# Varying an antibody Fv against holo-[acyl-carrier-protein] synthase

The target, holo-[acyl-carrier-protein] synthase from an unclassified Hydrogenobaculum: MLGIDIIKNIRIAKALERFGYHFLNRVYTEYEINLCKMNVECLSGRFAAKEASIKAFSFLSIRRFSFRDFEVVKSKNGIPELRIKDAYINDFLKAQKLKPFISISHEKEFSVAVCYITKEERIC

The starting heavy and light variable domains: VH: QVQLVQSGAEVKETGESLNISCKVSGNSFLYRFTSWVRQMPGNGLEWMGRIIGLDSDTNYRPSFQGHVTISADKSTSTAYLQWRSLKASDTAMYYCARLTFAENPKGKPNPTFGIWGQGTMVTVSS VL: EIVMTQSPLTLPVTPGAPASISCRSSQSLYYDDGVNLLDWYLQKPGQSPQLLIYLASDRLSGVPDRFSGSGSGTDFTLKISRVEAEDVGVYYCMQSDGSYDFGQGTRLEIK

Modelled complex:
């Protein structure tokens, strides 16, 4: 199950100018706002990752997902990781032995992200 | 820390062209909006328009549309306000201002004009 | 465009006394969740404008707590509980919904 999204970073800058906190609150969690502050690339990468996650999770046919169902956290290694905000969805993933992975890349004016949901592998 | 440094005072005659500048120091000129604000002698503040540095997307107050041109040079982080033909009514103080995201201990970030240039006085005589 | 109307236009105040400045908008500035898109600026003599209050009631960090903003919809008020000499200048309200429209300004003077 795979989703991908690409966004021009300037679209986030324009949304911040137009809608301010309301844009931030509609799309991002408090954790993400505190992590990114007003950094457009940070916000754009997470926007793309959330869109990619919505697309990937649509294959599960459980319900429609929104931006705030997902949270992009920074691991101890500084790597972006996807956290699911809904307890039922987390339980479903555990029962099905599914794990989502994300990746985010930036190139000047763009952010691109992928979300891949695959079977959880046993490690030793 | 962002600073806006404007070009110096101008004394011009009607019909002359003029280009005044606002240089933005610090980060994020490309993803931030720079506005121009007019203050006519003895009068209040009047927003004229704004530009974003990356793609030069502009928006004008309708009363200024076609009377001035707002432009940007992203290589120098500079915004411009331009007249092709000055009128005596163009005599005013002109400020550039940057949208920033105001925050307080209990509030939430929201765009405001948090940083202003020092102003450019333009005097137009007949 | 939204017309912003301030009153009074000139406000002479005895040092230490309270001051109150009114701002009315031609359209509601109310946004969902109790947010109003109204800012207050101070322009001290010979200086550029500076932000005091945003979203009608949120004080910018570093602004003294004697400044408070209130109001909703079309009617807003800036209050100074005890006016000090450094508070002299012209106060502007500004709406930030779409375009940016300033009030005419209120000149605060020490008498």
């Amino acid at each position: 199950m795979l989703g991908i999204d690409i966004i021009k970073n300037i679209r986030i800058a324009k949304a911040l100018e137009r809608f301010g906190y309301h844009f931030l609150n509609r799309v991002y969690t408090e954790y993400e706002i505190n992590l990114c502050k007003m950094n457009v690339e940070c916000l754009s990468g997470r926007f793309a990752a959330k869109e990619a996650s919505i697309k990937a999770f649509s294959f599960l046919s459980i319900r429609r997902f929104s931006f705030r169902d997902f949270e992009v956290v920074k691991s101890k290694n500084g790597i972006p990781e996807l956290r699911i905000k809904d307890a039922y969805i987390n339980d479903f993933l555990k029962a099905q032995k599914l794990k989502p992975f994300i990746s985010i890349s930036h190139e000047k004016e763009f952010s691109v992200a992928v979300c891949y949901i695959t079977k959880e592998e046993r490690i030793c | 820390q962002v600073q806006l440094v404007q070009s110096g005072a101008e004394v011009k005659e009607t019909g002359e062209s003029l280009n005044i500048s606002c240089k933005v120091s610090g980060n994020s000129f490309l993803y931030r909006f720079t506005s121009w604000v007019r203050q006519m002698p003895g009068n209040g503040l009047e927003w004229m328009g704004r530009i974003i540095g990356l793609d030069s997307d502009t928006n004008y107050r309708p009363s200024f549309q076609g009377h001035v041109t707002i432009s940007a040079d992203k290589s120098t982080s500079t915004a411009y306000l331009q007249w092709r033909s000055l009128k005596a009514s163009d005599t005013a103080m002109y400020y550039c201002a940057r949208l920033t995201f105001a925050e307080n201990p209990k509030g939430k970030p929201n765009p405001t004009f948090g940083i202003w240039g020092q102003g450019t006085m333009v005097t137009v005589s007949s | 465009e939204i017309v912003m109307t301030q009153s009074p236009l000139t406000l002479p105040v005895t040092p230490g006394a309270p001051a109150s400045i009114s701002c009315r908008s031609s359209q509601s500035l109310y946004y969902d969740d109790g947010v109003n898109l109204l800012d207050w600026y101070l322009q001290k003599p010979g200086q550029s404008p500076q932000l005091l209050i945003y979203l009608a009631s949120d004080r910018l960090s570093g602004v003294p707590d004697r400044f408070s903003g209130s109001g909703s919809g079309t009617d807003f008020t800036l209050k100074i509980s005890r006016v000090e000499a450094e508070d002299v200048g012209v106060y502007y309200c500004m709406q930030s919904d779409g375009s940016y429209d300033f009030g005419q300004g209120t000149r605060l003077e020490i008498k």

The site is largely helical. It includes the target's nonpolar Ile10 and Leu16, charged Lys14, Glu17 and Arg18, and aromatic Tyr21 and His22, with Met38 in a loop. Residues are numbered sequentially along each chain, rather than by an antibody convention. All structures and binding outcomes here are computed predictions, not laboratory measurements.

Each variant adds one mutation to the working design, the best so far, and is compared with it.

## 1. Heavy Leu99 to proline

The first variant has proline in place of heavy Leu99, which lies in CDR-H3 against target Glu17. Predicted affinity is essentially unchanged. Proline keeps that contact, apparently well enough, although heavy Asn110 loses its hydrogen bond to the backbone of target Tyr21. Leucine stays.

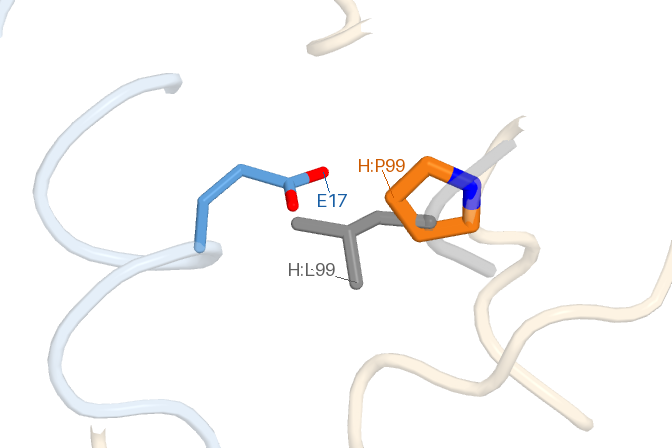
Proline (new side chain, orange) in place of heavy Leu99 (old side chain, gray), with target Glu17 (blue). In every panel, a dashed line is a polar contact in that particular model; the discussion ignores those that don't recur across predictions.

## 2. Heavy Phe33 to isoleucine

Isoleucine goes in place of heavy Phe33, a CDR-H1 residue resting on target Lys14 and Glu17. Predicted affinity is far lower, and the complex cannot be modelled reliably. A branched side chain probably covers these long residues less well than a flat ring. Phenylalanine is retained.

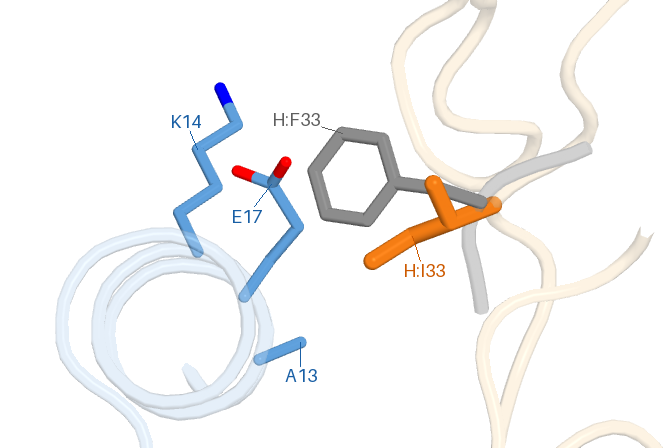
Isoleucine in place of heavy Phe33, overlaid on the earlier pose, with target Ala13, Lys14 and Glu17.

## 3. Heavy Asp55 to asparagine

In CDR-H2, heavy Asp55 touches target Ile10 and forms a salt bridge with Lys14. With asparagine in its place, predicted affinity is lower and the binding geometry uncertain. Asparagine keeps the shape but drops the charge, which points to the salt bridge as the loss. The mutation is discarded.

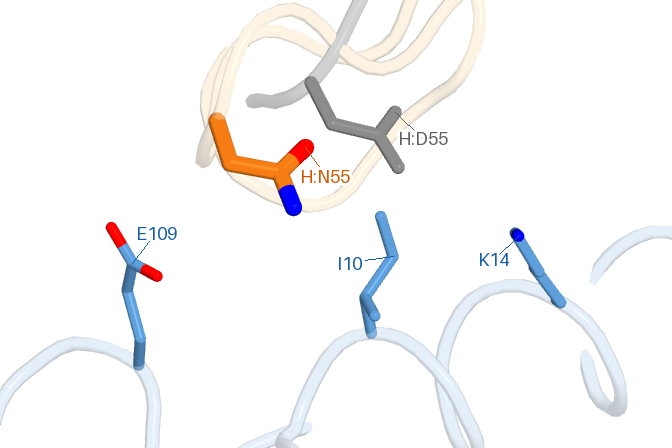
Asparagine in place of heavy Asp55, with target Ile10, Lys14 and Glu109.

## 4. Heavy Asp55 to serine

This variant has serine in place of the same heavy Asp55, beside target Ile10 and Lys14. Predicted affinity is lower, again without a dependable pose. Both neutral replacements suggest that the lysine needs a negative partner here, and aspartate remains.

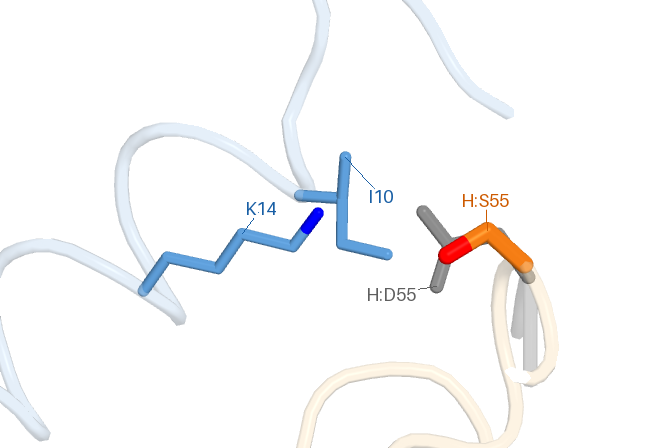
Serine in place of heavy Asp55, overlaid on the earlier pose, with target Ile10 and Lys14.

## 5. Heavy Pro109 to alanine

Alanine is put in place of heavy Pro109, which contacts target Met38 from CDR-H3. Predicted affinity is higher, and this becomes the working design.

Alanine only grazes target Tyr21, Leu24 and Ile33, but the interface shifts. Target Glu17 gains a salt bridge with heavy Arg32 and a hydrogen bond with the backbone of heavy Phe33, while losing its bond to light Tyr100. Heavy Ile52 reaches target Lys14, and heavy Lys108 leaves target Tyr21. Removing proline's constraint may let the Fv settle more favorably.

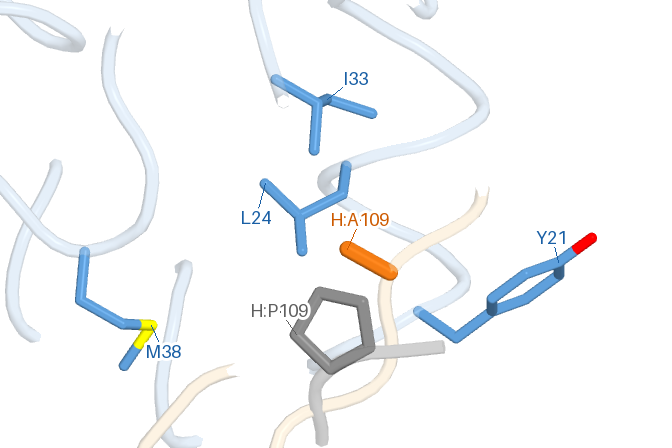
Alanine in place of heavy Pro109, with target Tyr21, Leu24, Ile33 and Met38.

## 6. Heavy Pro111 to leucine

Next comes leucine in place of heavy Pro111, a CDR-H3 residue now lying against target Gly20 and Leu24. The variant has higher predicted affinity and is carried forward. Leucine packs against target Leu16 and Met38, and light Tyr31 gains a hydrogen bond to target Asn25. The longer side chain probably helps by burying nonpolar surface.

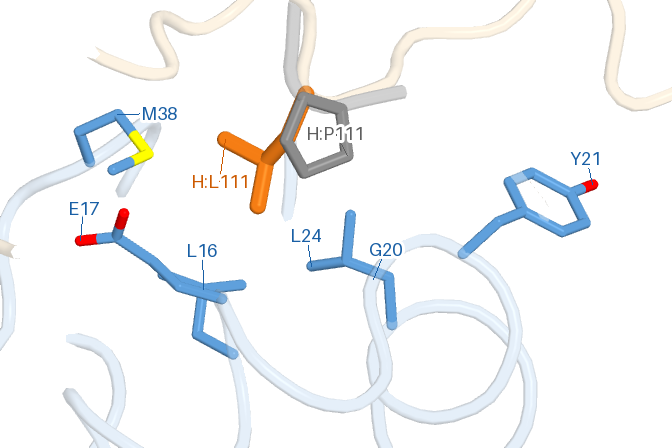
Leucine in place of heavy Pro111, with target Leu16, Gly20, Leu24 and Met38 among the surrounding residues.

## 7. Heavy Leu30 to glycine

Heavy Leu30, in CDR-H1, only brushes target Ile10. With glycine in its place, predicted affinity is much lower, so leucine stays.

Glycine makes no lasting contact. Heavy Arg32 and Phe33 lose their polar bonds to target Glu17, which pairs with heavy Arg50 instead, and heavy Phe33 moves from target Lys14 toward Ala13. Glycine's flexibility may unsettle the loop that positions these neighbors.

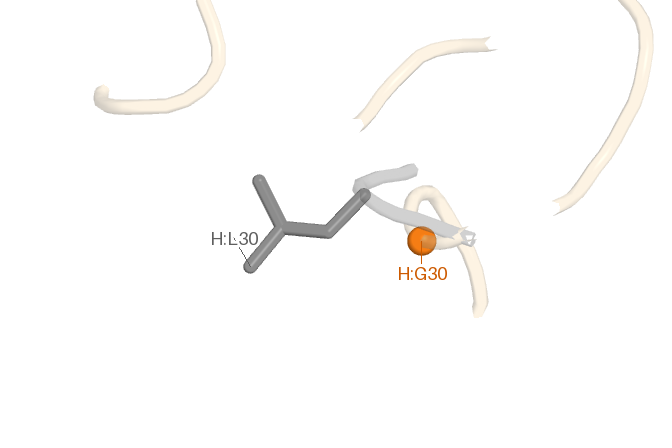
Glycine in place of heavy Leu30, with the earlier binder overlaid on the new pose.

## 8. Heavy Lys108 to tyrosine

Tyrosine goes in place of heavy Lys108, which now forms a salt bridge from CDR-H3 to target Glu30. Predicted affinity is higher, making this the working design.

The new ring meets target Tyr21. Heavy Glu103 gains a hydrogen bond to target Asn34 and heavy Arg32 packs against target Glu17, while light Tyr31 releases target Asn25. Aromatic packing and these adjustments seem to outweigh the lost salt bridge, which may contribute little if exposed to water.

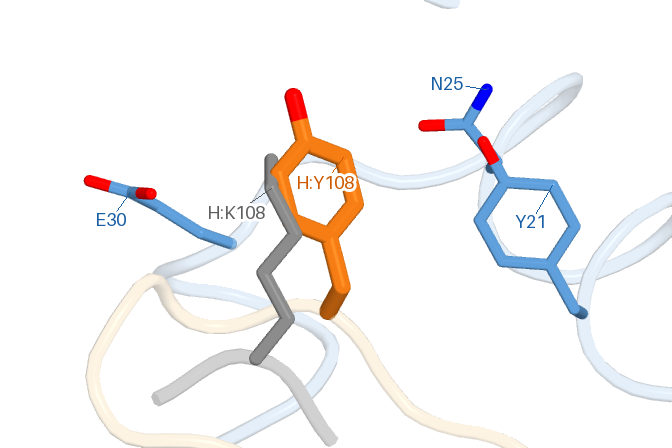
Tyrosine in place of heavy Lys108, with target Tyr21, Asn25 and Glu30.

## 9. Light Asp32 to serine

In CDR-L1, serine is tried in place of light Asp32, which has marginal contact with target Tyr21. Predicted affinity is about the same. Serine hydrogen-bonds to that tyrosine, but heavy Tyr108 no longer packs against it, so gain and loss may cancel. Aspartate is kept.

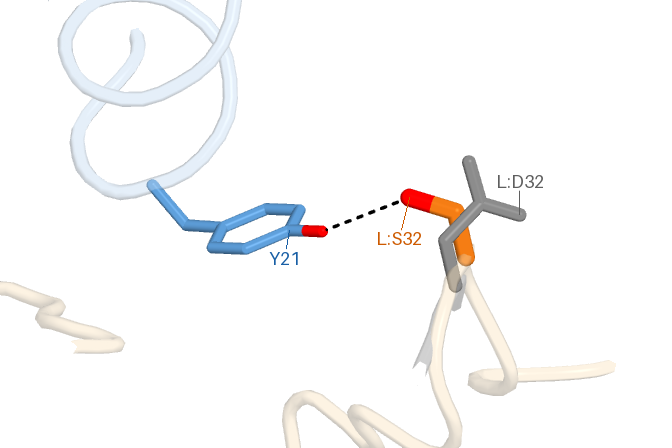
Serine in place of light Asp32, with target Tyr21.

## 10. Heavy Arg32 to tyrosine

Heavy Arg32, in CDR-H1, lies against target Glu17 and Met38 and forms a salt bridge with the glutamate. Tyrosine in its place gives far lower predicted affinity and is rejected.

The tyrosine contacts target Met38 and Val40 and hydrogen-bonds to the methionine's backbone, while heavy Tyr31 gains a bond to target Asn9. However, target Glu17 loses both the salt bridge and its bond to the backbone of heavy Phe33. The new contacts apparently cannot replace this pairing.

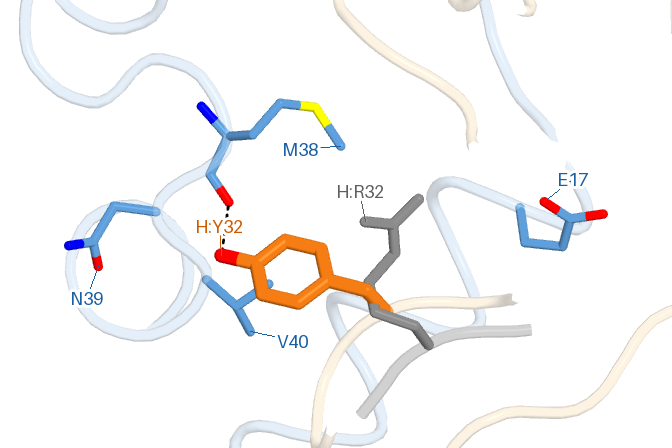
Tyrosine in place of heavy Arg32, with target Glu17, Met38, Asn39 and Val40.

## 11. Heavy Asn110 to isoleucine

This variant carries isoleucine in place of heavy Asn110, a CDR-H3 residue that touches target Tyr21 and hydrogen-bonds to its backbone. Predicted affinity is lower, and asparagine stays.

Isoleucine keeps the packing, but its side chain cannot hydrogen-bond. Heavy Tyr108 and light Tyr31 also lose contact with target Tyr21, and heavy Glu103 packs less against target Asn34. Asparagine may help hold the surrounding residues in register.

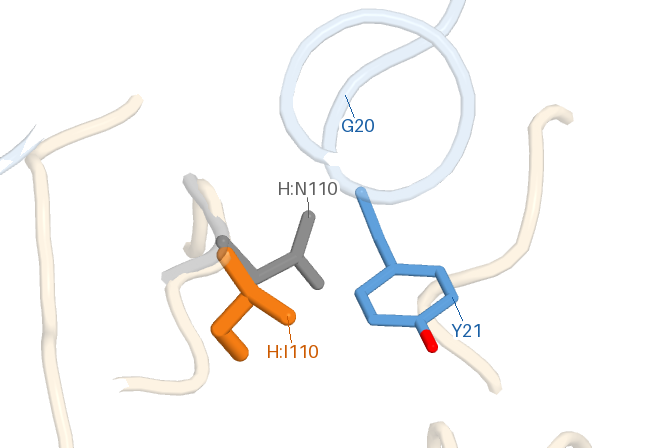
Isoleucine in place of heavy Asn110, with target Gly20 and Tyr21.

## 12. Heavy Gly107 to serine

Serine is put in place of heavy Gly107, where CDR-H3 skims target Glu30 and Ile33. Predicted affinity is much lower, so glycine is retained.

Serine still grazes target Glu30, and the backbone of heavy Ala109 gains a bond to target Asn25. But heavy Glu103 loses target Asn34, and light Tyr31 loses target Tyr21. The loop may need a backbone conformation that glycine adopts more easily.

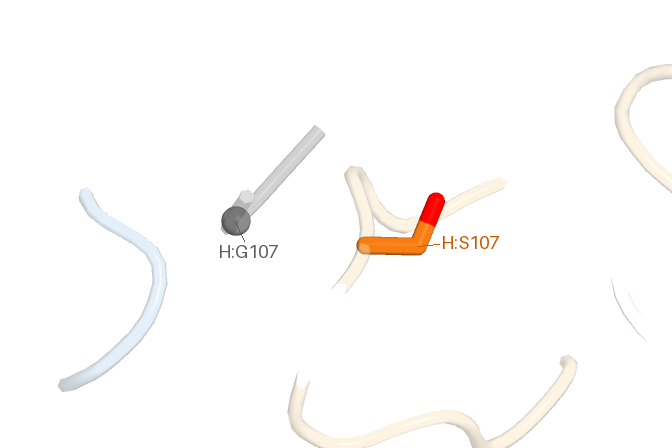
Serine in place of heavy Gly107, with the earlier binder overlaid on the new pose.

## 13. Heavy Asp57 to glutamate

Heavy Asp57, in CDR-H2, forms salt bridges with target Lys14 and Arg18. Glutamate in its place leaves predicted affinity much as it was. The same bridges form, probably because the flexible basic side chains accommodate the extra length. The working design keeps aspartate.

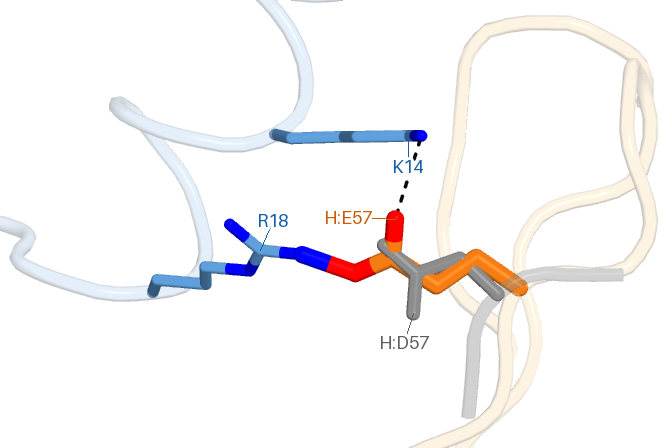
Glutamate in place of heavy Asp57, with target Lys14 and Arg18.

## 14. Heavy Leu30 to methionine

Methionine goes in place of heavy Leu30, at the fringe of target Ile10. Predicted affinity holds steady, and the contact remains faint. Taken with the glycine variant, this suggests that a sizable nonpolar side chain here mainly supports CDR-H1. Leucine remains.

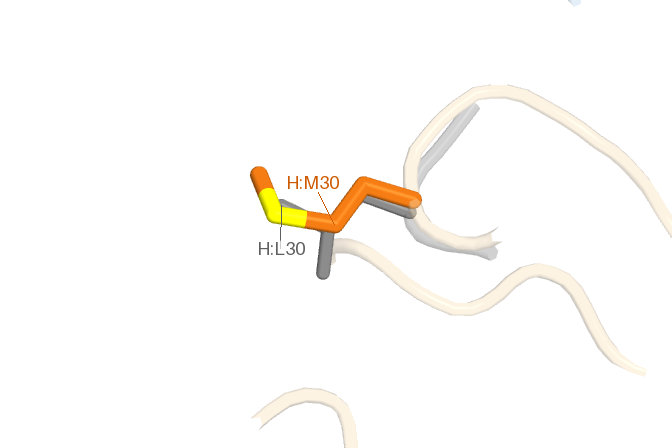
Methionine in place of heavy Leu30.

## 15. Heavy Arg50 to asparagine

Asparagine is tried in place of heavy Arg50, a CDR-H2 residue that hydrogen-bonds to the backbone of target Glu17 and lies against the similarly charged Arg18. There is no clear change in predicted affinity. Asparagine makes no persistent contact, so relief from repulsion may offset the lost interactions. The mutation is not adopted.

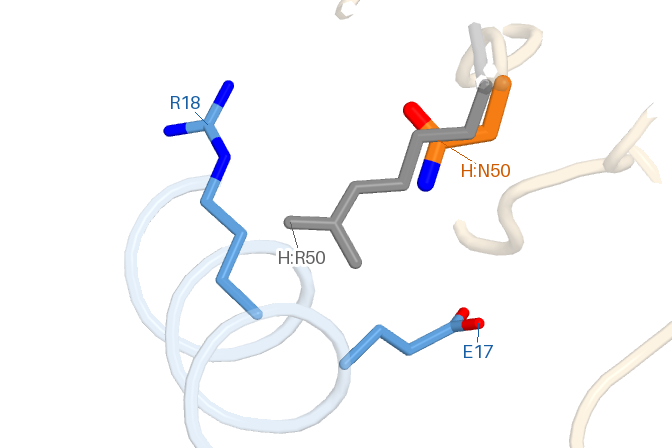
Asparagine in place of heavy Arg50, with target Glu17 and Arg18.

## 16. Heavy Lys106 to arginine

This variant has arginine in place of heavy Lys106, a CDR-H3 residue just within reach of target Glu30. Predicted affinity is comparable. Arginine preserves the charge and stays equally peripheral, which likely explains the result. Lysine is kept.

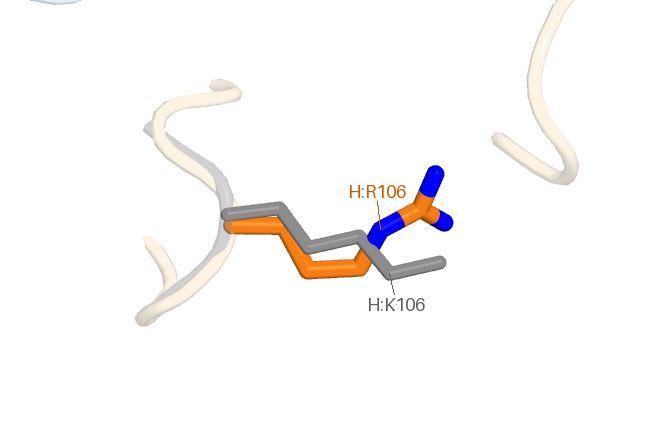
Arginine in place of heavy Lys106.

## The resulting design

The best design is variant 8, combining heavy Tyr108, Ala109 and Leu111, all in CDR-H3. Its predicted affinity is far higher than that of the starting Fv, and its interface is modelled with confidence.

Its sequences are: VH: QVQLVQSGAEVKETGESLNISCKVSGNSFLYRFTSWVRQMPGNGLEWMGRIIGLDSDTNYRPSFQGHVTISADKSTSTAYLQWRSLKASDTAMYYCARLTFAENPKGYANLTFGIWGQGTMVTVSS VL: EIVMTQSPLTLPVTPGAPASISCRSSQSLYYDDGVNLLDWYLQKPGQSPQLLIYLASDRLSGVPDRFSGSGSGTDFTLKISRVEAEDVGVYYCMQSDGSYDFGQGTRLEIK

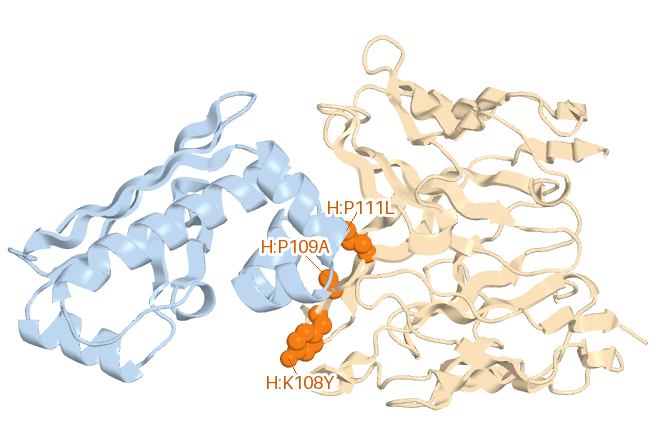
The final complex, with the target pale blue, the Fv pale orange and the mutated side chains as orange spheres.

## What the target asks of a binder

The predictions favor complementary charges along the target's helix: arginine at heavy 32 for target Glu17, aspartate at heavy 55 for Lys14, and either acidic residue at heavy 57 for Lys14 and Arg18. The aromatic ring of heavy Phe33 covers this same stretch.

In CDR-H3, they favor leucine at heavy 111 against target Leu16 and Met38, and alanine over proline at heavy 109. Target Tyr21 is best served by tyrosine at heavy 108 and a hydrogen-bonding asparagine at heavy 110.

The models argue against neutralizing heavy 32 or 55, and against isoleucine at heavy 33 or 110. They also caution against treating lightly contacting residues as free to change: heavy 107 appears to need glycine, and heavy 30 a substantial side chain such as leucine or methionine.